# Nanobody variants against a DUF1330 domain-containing protein

The target was a DUF1330 domain-containing protein.

Target sequence: MTQTNAIILSFDADKAEEFERLFEKEVLPLWRRFKAEGKFVSASLTPVQDGNQGKRGVRDYILHVEVPSMSEHEAFDTNPDFTRFLPKAQEMQVAEPLVFLGQTLFQV

Starting nanobody, numbered sequentially rather than by an antibody scheme: QWQLVESGGGLVQAGGSLRLSCTASGFAIFFYTMGWYRQTAGNEREWVALISFDDTTKYADSVKGRFTISRDNAKNTVYLQMNSLKPEDTAVYYCTAVRKGPFARKDEEYWGQGTPVTVSS

The predicted pose of the binder on its target:
């Protein structure tokens, strides 16, 4: 049984492109490595383009990671490359993340 | 709405035992580090024990070998078995649930109301 970690992130709209470039540079290589090593089932970052929760001046993202267990999730969250990235991203966030964790019931 | 409710406190003579329970509602303890703190009158809260999602446990030096933290995820409950109790263990005991998510600036930190324990000499 795999685990879903789903997070809604809220960034200053004026800094959204800067956040995306930083993520691509500093996180995406680590995501690719974790995927290649079998530590991630899947991972994605999606800018929200439509929905019923939008706010002026805010760019929301859906961050979704599927992992084999919480151990792989914890290993990623404590990785030095990721923990070095986090303070830089946090400077551009305008709200605390909304976090949803669960054991995946069905998957195809 | 999240809630942590402690029970099992009371009066016990030195050398005796008590088992504290803490039941969560509104969230699953599986995703949190669960713990116990205690507070004596006029002092700050002191950490006692914790248990991680993988059942890894840690204890304050003052309670090692006497106290055991455990959990039952099906009952959404964490326990503190307190053996060989001493008058110095007299305190109000608080249950905690803590989680630090990535991107969060603050830990998610929840506290119970506390359960008093008195150990008589």
């Amino acid at each position: 049984m795999t685990q879903t970690n789903a997070i809604i992130l809220s960034f200053d709209a004026d800094k959204a492109e800067e956040f995306e470039r930083l993520f691509e540079k500093e996180v995406l290589p680590l995501w690719r490595r974790f995927k290649a090593e079998g530590k991630f089932v899947s991972a994605s970052l999606t800018p929200v383009q439509d929905g019923n929760q939008g706010k002026r001046g805010v760019r929301d993202y859906i961050l979704h990671v599927e992992v084999p267990s919480m151990s792989e999730h914890e290993a990623f969250d404590t990785n030095p490359d990721f923990t070095r990235f986090l303070p830089k991203a946090q400077e551009m966030q305008v709200a605390e993340p909304l976090v949803f964790l669960g054991q995946t019931l069905f998957q195809v | 709405q999240w809630q942590l409710v402690e029970s099992g406190g009371g009066l016990v003579q030195a050398g005796g035992s008590l088992r504290l329970s803490c039941t969560a509602s509104g969230f699953a303890i599986f995703f949190y580090t669960m713990g116990w703190y205690r507070q004596t009158a006029g002092n700050e809260r002191e950490w006692v024990a914790l248990i991680s999602f993988d059942d890894t446990t840690k204890y304050a030096d003052s309670v090692k070998g006497r106290f055991t933290i455990s959990r039952d995820n099906a009952k959404n409950t964490v326990y503190l078995q307190m053996n060989s109790l001493k008058p110095e263990d007299t305190a109000v005991y608080y249950c905690t649930a803590v989680r630090k998510g990535p991107f969060a600036r603050k830990d998610e930190e929840y506290w119970g109301q506390g359960t008093p324990v008195t150990v008589s000499s």

All structures and rankings here came from computational predictions, not from measurements of binding.

## The CDR2 and CDR3 loops

The first candidate carried p.Asp54Gly in CDR2, where the binder's aspartate had no steady target contact. It ranked better and became the current lead. Gly54 only grazed the target's Met70, Ser71 and Glu74, but binder Ser52 gained a hydrogen bond to that glutamate. Binder Phe53 traded target Ser71 for His73, Phe30 reached target Gln3, and Ala104 left target Pro97. Removing a side chain and its negative charge probably let the loop settle beside the glutamate.

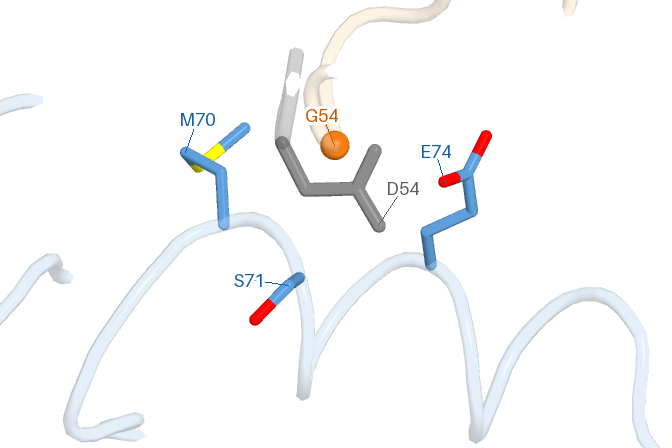
The p.Asp54Gly swap near target Met70, Ser71 and Glu74 (blue), with the old side chain gray, the new residue orange and the old binder laid onto the new pose. Dashes in these pictures mark polar contacts in a single prediction; the text counts only contacts that most of the models share.

In CDR3, p.Phe103Tyr added a hydroxyl to a residue that packed against target Leu9, Leu63, Phe82, Phe85, Leu86, Gln93 and Pro97, with a backbone hydrogen bond to Gln93. The candidate ranked far worse than the current lead. No reliable pose emerged, but this largely hydrophobic pocket may have offered the hydroxyl neither room nor a partner.

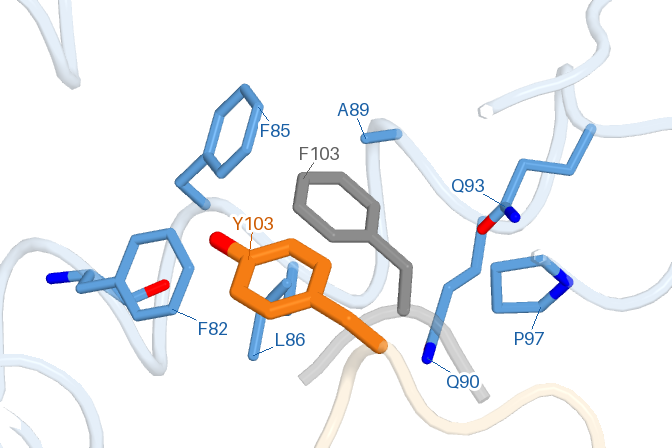
The p.Phe103Tyr variant laid onto the earlier pose, with target Phe82, Phe85, Leu86, Gln93 and Pro97.

The swap p.Phe103Val put a short, branched side chain in place of the same pocket-filling ring. It was predicted to destabilize the complex severely, and the binder could not be placed with confidence. Valine was presumably too short to fill the pocket, despite being hydrophobic. Phe103 stayed.

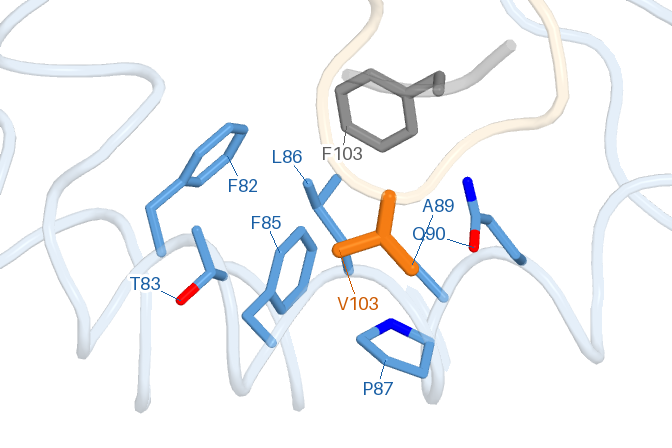
The p.Phe103Val variant laid onto the earlier pose, with target Phe82, Phe85, Leu86 and Ala89.

Back in CDR2, p.Ser52Tyr replaced the serine that hydrogen-bonded to target Glu74. This candidate ranked far worse and gave no dependable pose. Tyrosine kept a hydroxyl, but on a bulky ring that probably did not fit between the loop and the target helix.

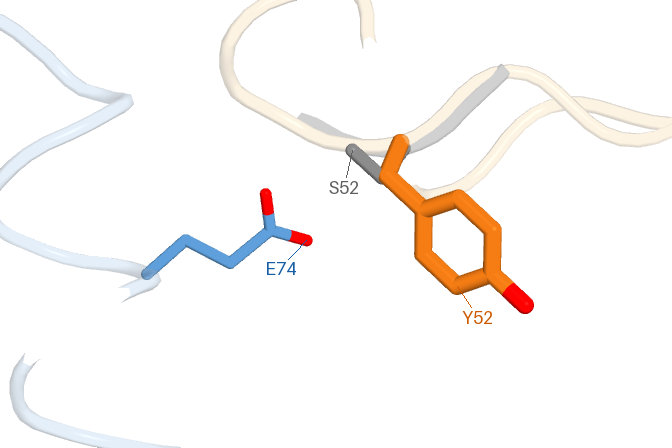
The p.Ser52Tyr variant laid onto the earlier pose, beside target Glu74.

Next, p.Gly101Glu added a side chain at a CDR3 position with no consistent target contact. Predicted to stabilize the complex, it was carried into the current lead. Glu101 packed against Val99 on a target strand, and binder Ala104 regained target Pro97. Meanwhile binder Phe30 lost target Gln3, and binder Arg105 lost its packing and hydrogen bond with target Gln93. No salt bridge appeared, so the benefit may have come from the glutamate's aliphatic stem or a less flexible loop.

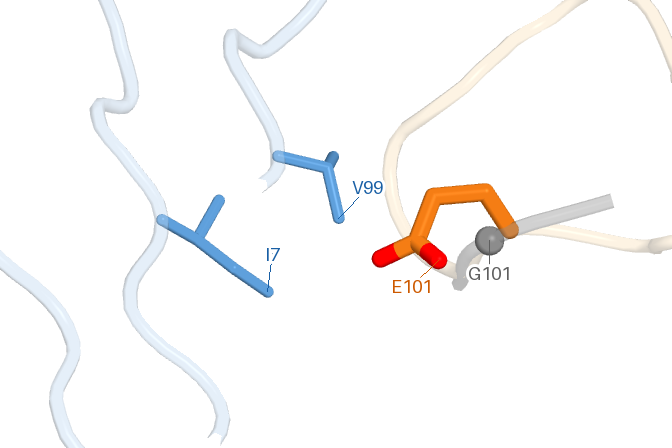
The p.Gly101Glu swap with target Ile7 and Val99.

## CDR1 beside the target's Met70 and strands

The swap p.Phe30Met changed a CDR1 residue that rested on target Met70 and Gln103. The candidate ranked better and took over as the current lead. Met30 kept both partners, while binder Phe31 picked up a contact with target Gln3 and the backbone of binder Gly54 formed a hydrogen bond to target Glu74. A flexible hydrophobic chain may have covered the same patch while letting its neighbours sit closer.

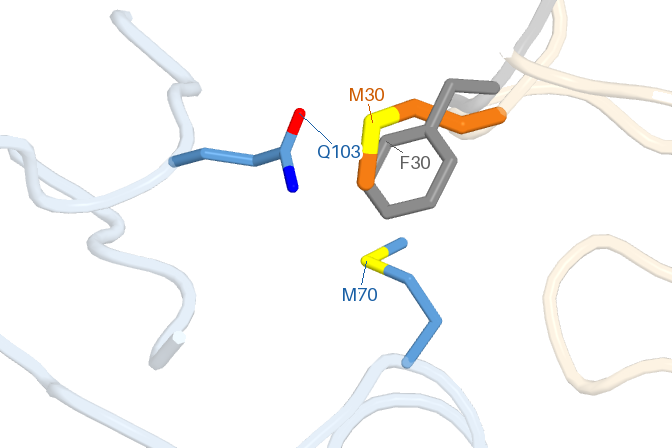
The p.Phe30Met swap with target Met70 and Gln103.

One position along, p.Phe31Leu replaced a ring that touched target Gln3, Met70, Leu101 and Gly102. The result ranked worse than the current lead. Leu31 held only Met70 and Leu101, and binder Met30 slipped off target Gln103. The broad ring seemed better able to span the surface from helix to strands.

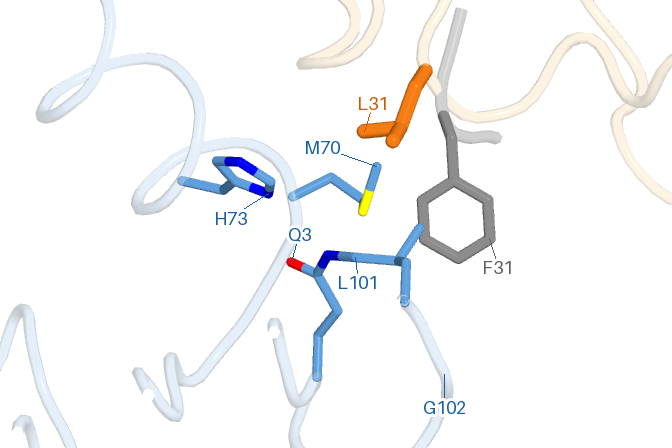
The p.Phe31Leu swap among target Gln3, Met70, His73, Leu101 and Gly102.

## CDR2 along the target helix

With p.Phe53Ser, a small polar residue replaced a ring lying against target Met70, His73 and Glu74. The ranking was essentially unchanged, and the current lead was kept. Ser53 merely brushed Met70 and Glu74, and binder Met30 lost target Met70. The ring apparently contributed less than its contacts suggested.

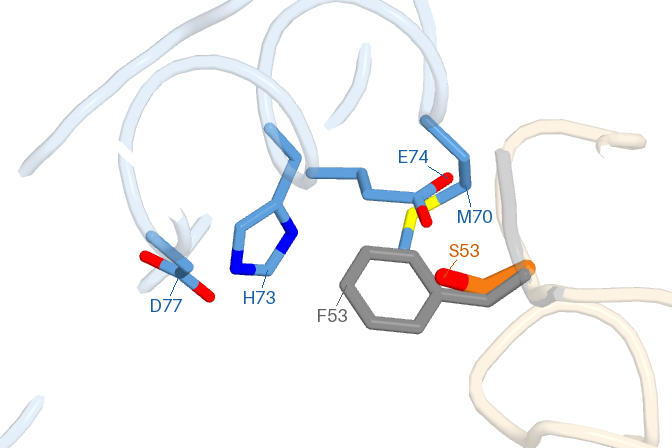
The p.Phe53Ser swap with target Met70, His73, Glu74 and Asp77.

The next candidate, p.Gly54Arg, altered the glycine whose backbone bonded to target Glu74. It ranked far worse. Arg54 packed against and hydrogen-bonded to target Ser71, and binder Phe53 shifted from target His73 to Ser71. Binder Ser52 lost its bond to target Glu74, and Met30 lost target Met70. The long side chain probably displaced the loop, at a cost its own contacts could not repay.

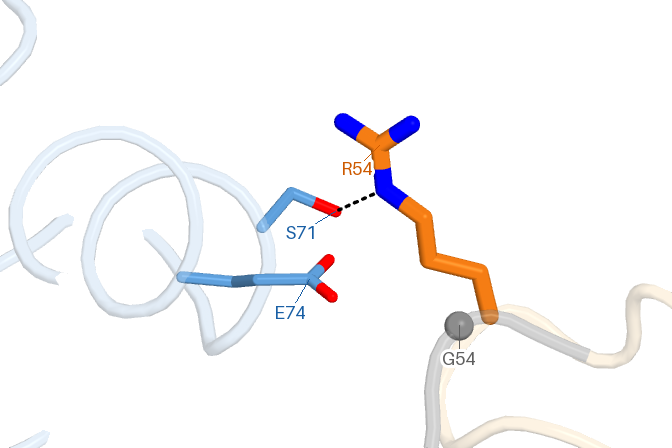
The p.Gly54Arg swap with target Ser71 and Glu74, the old binder laid onto the new pose.

In p.Ser52Thr, a methyl group was added to the serine that bonded to target Glu74. The candidate ranked about level with the current lead and was not carried forward. Thr52 kept the hydrogen bond and also packed against the glutamate, suggesting that either small hydroxyl side chain could serve.

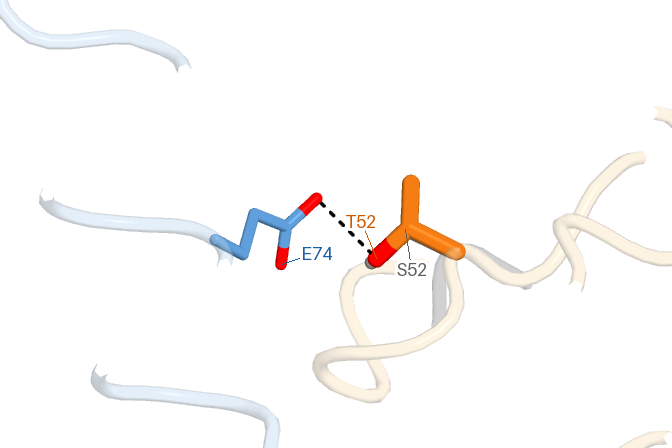
The p.Ser52Thr swap beside target Glu74.

The swap p.Ser52Ala removed the hydroxyl that engaged target Glu74. It was predicted to destabilize the complex. Ala52 made only glancing contact with the glutamate, which instead formed hydrogen bonds with binder Thr56 and the backbone of binder Asp55. Those bonds apparently did not make up for the serine's.

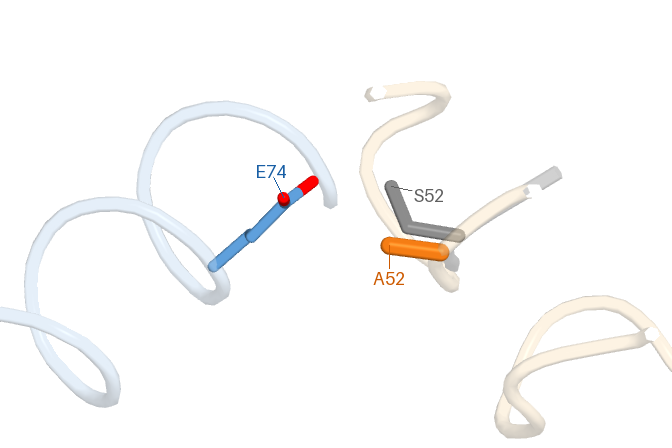
The p.Ser52Ala swap beside target Glu74.

With p.Gly54Asp, the starting aspartate returned in place of the glycine whose backbone bonded to target Glu74. This ranked far worse than the current lead. Asp54 only skimmed target Ser71, and binder Met30, Ser52 and Phe53 lost their contacts with target Met70, Glu74 and His73, respectively. Arginine had caused the same losses, so having a side chain here probably mattered more than its charge.

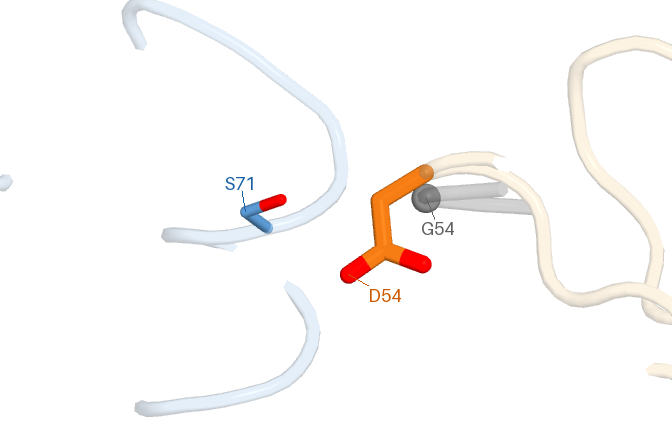
The p.Gly54Asp swap with target Ser71, the old binder laid onto the new pose.

Another candidate, p.Ser52Arg, placed a positive charge where serine had hydrogen-bonded to target Glu74. Strong destabilization was predicted. Arg52 did form a salt bridge with the glutamate, while binder Met30 lost target Met70. These contacts did not explain so large a drop, though arginine, like tyrosine, may have been too bulky.

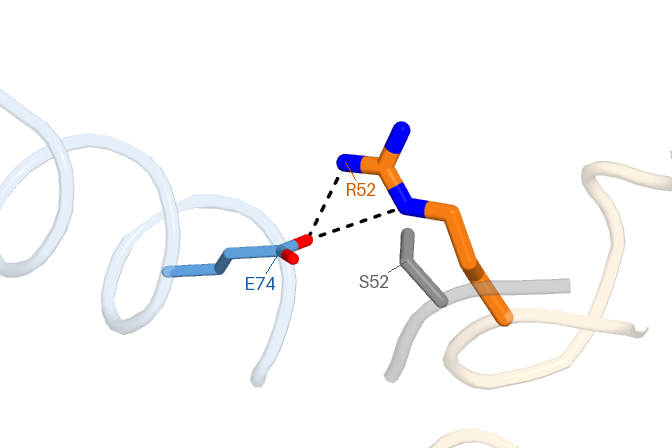
The p.Ser52Arg swap beside target Glu74.

The swap p.Ser52Asp gave the same partner of target Glu74 a negative charge. It ranked far worse. Asp52 found no lasting contact, and binder Met30, Phe53 and Gly54 lost their contacts with target Met70, His73 and Glu74, respectively. Repulsion between the two carboxylates likely pushed the loop away.

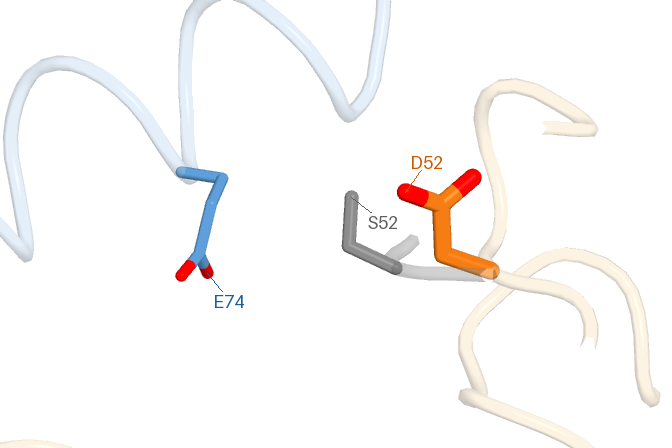
The p.Ser52Asp swap beside target Glu74.

In p.Phe53Ile, a branched aliphatic chain replaced the ring on target Met70, His73 and Glu74. The ranking hardly moved, so Phe53 remained. Ile53 kept all three partners. Together with the serine result, this suggested a position tolerant of different sizes and polarities.

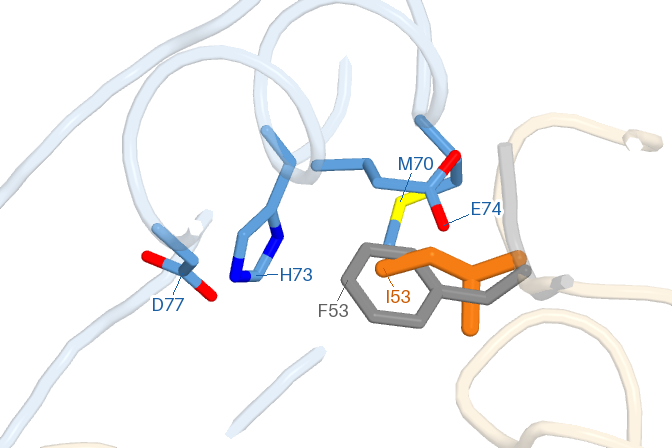
The p.Phe53Ile swap with target Met70, His73, Glu74 and Asp77.

## CDR1 and the rim of CDR2

The swap p.Phe31Val shortened the CDR1 residue that spanned target Gln3, Met70, Leu101 and Gly102. The candidate ranked worse. Val31 reached only Leu101, and binder Met30 again lost target Gln103. As with leucine, a smaller hydrophobic side chain seemed to cover too little of this surface.

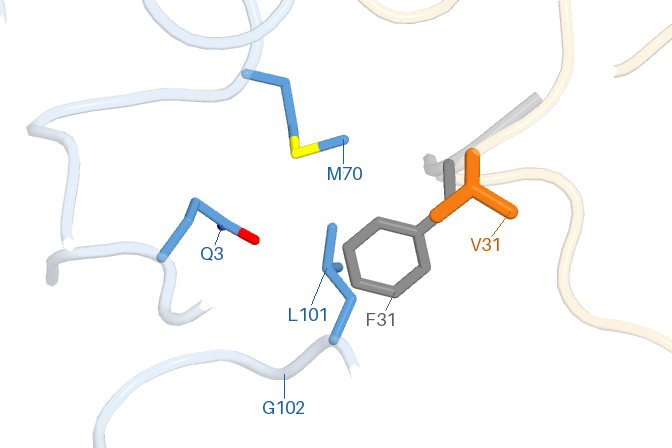
The p.Phe31Val swap among target Gln3, Met70, Leu101 and Gly102.

In CDR2, p.Asp55Lys reversed the charge of a residue that only lightly touched target Glu74. It was predicted to destabilize the complex and was set aside. Lys55 touched the glutamate just as lightly and made no salt bridge, so the contacts left the result unexplained.

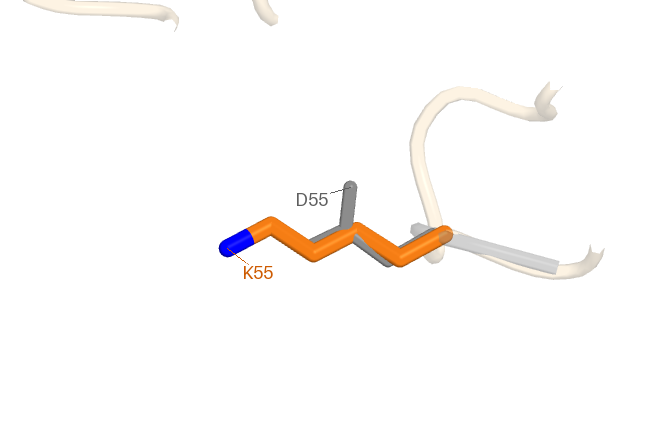
The p.Asp55Lys swap, with no target residue close enough to be drawn.

## The whole interface

The best design overall combined p.Asp54Gly, p.Gly101Glu and p.Phe30Met. It ranked far better than the starting nanobody, and its interface was predicted with confidence.

Final sequence: QWQLVESGGGLVQAGGSLRLSCTASGFAIMFYTMGWYRQTAGNEREWVALISFGDTTKYADSVKGRFTISRDNAKNTVYLQMNSLKPEDTAVYYCTAVRKEPFARKDEEYWGQGTPVTVSS

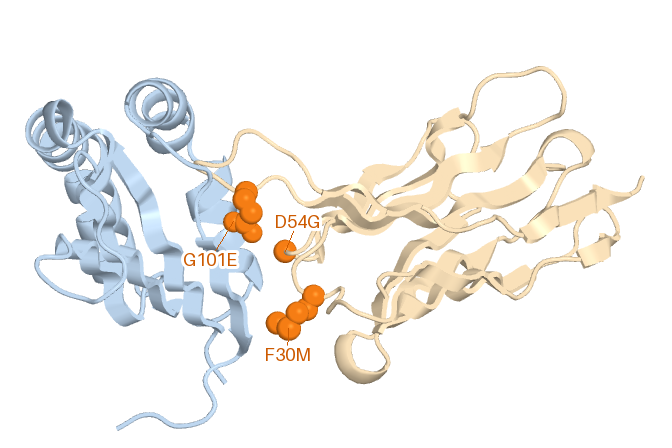
The final complex, with the target pale blue, the binder pale orange and the side chains that differ from the start as orange spheres.

In CDR3, the predictions favored phenylalanine at binder position 103, in the pocket lined by target Leu9, Leu63, Phe82, Phe85, Leu86 and Ala89. They also preferred glutamate to glycine at binder position 101, against target Val99. Binder Arg99 and Pro102 added packing, and binder Ala104 and Arg105 supplied hydrogen bonds around target Gln90 and Glu96, although these positions were never varied.

In CDR1, they favored a flexible methionine at position 30 and a broad aromatic ring at 31. In CDR2, they favored serine or threonine at 52 and glycine at 54, both hydrogen-bonded to target Glu74, while position 53 tolerated either replacement tried.

The binder changes they disfavored were tyrosine or valine at 103, smaller aliphatic residues at 31, arginine or aspartate at 54, and bulk, charge or loss of the hydroxyl at 52. Positive charge near target Glu74 offered no shortcut: it ranked worse at binder positions 52, 54 and 55, even where a salt bridge was modelled.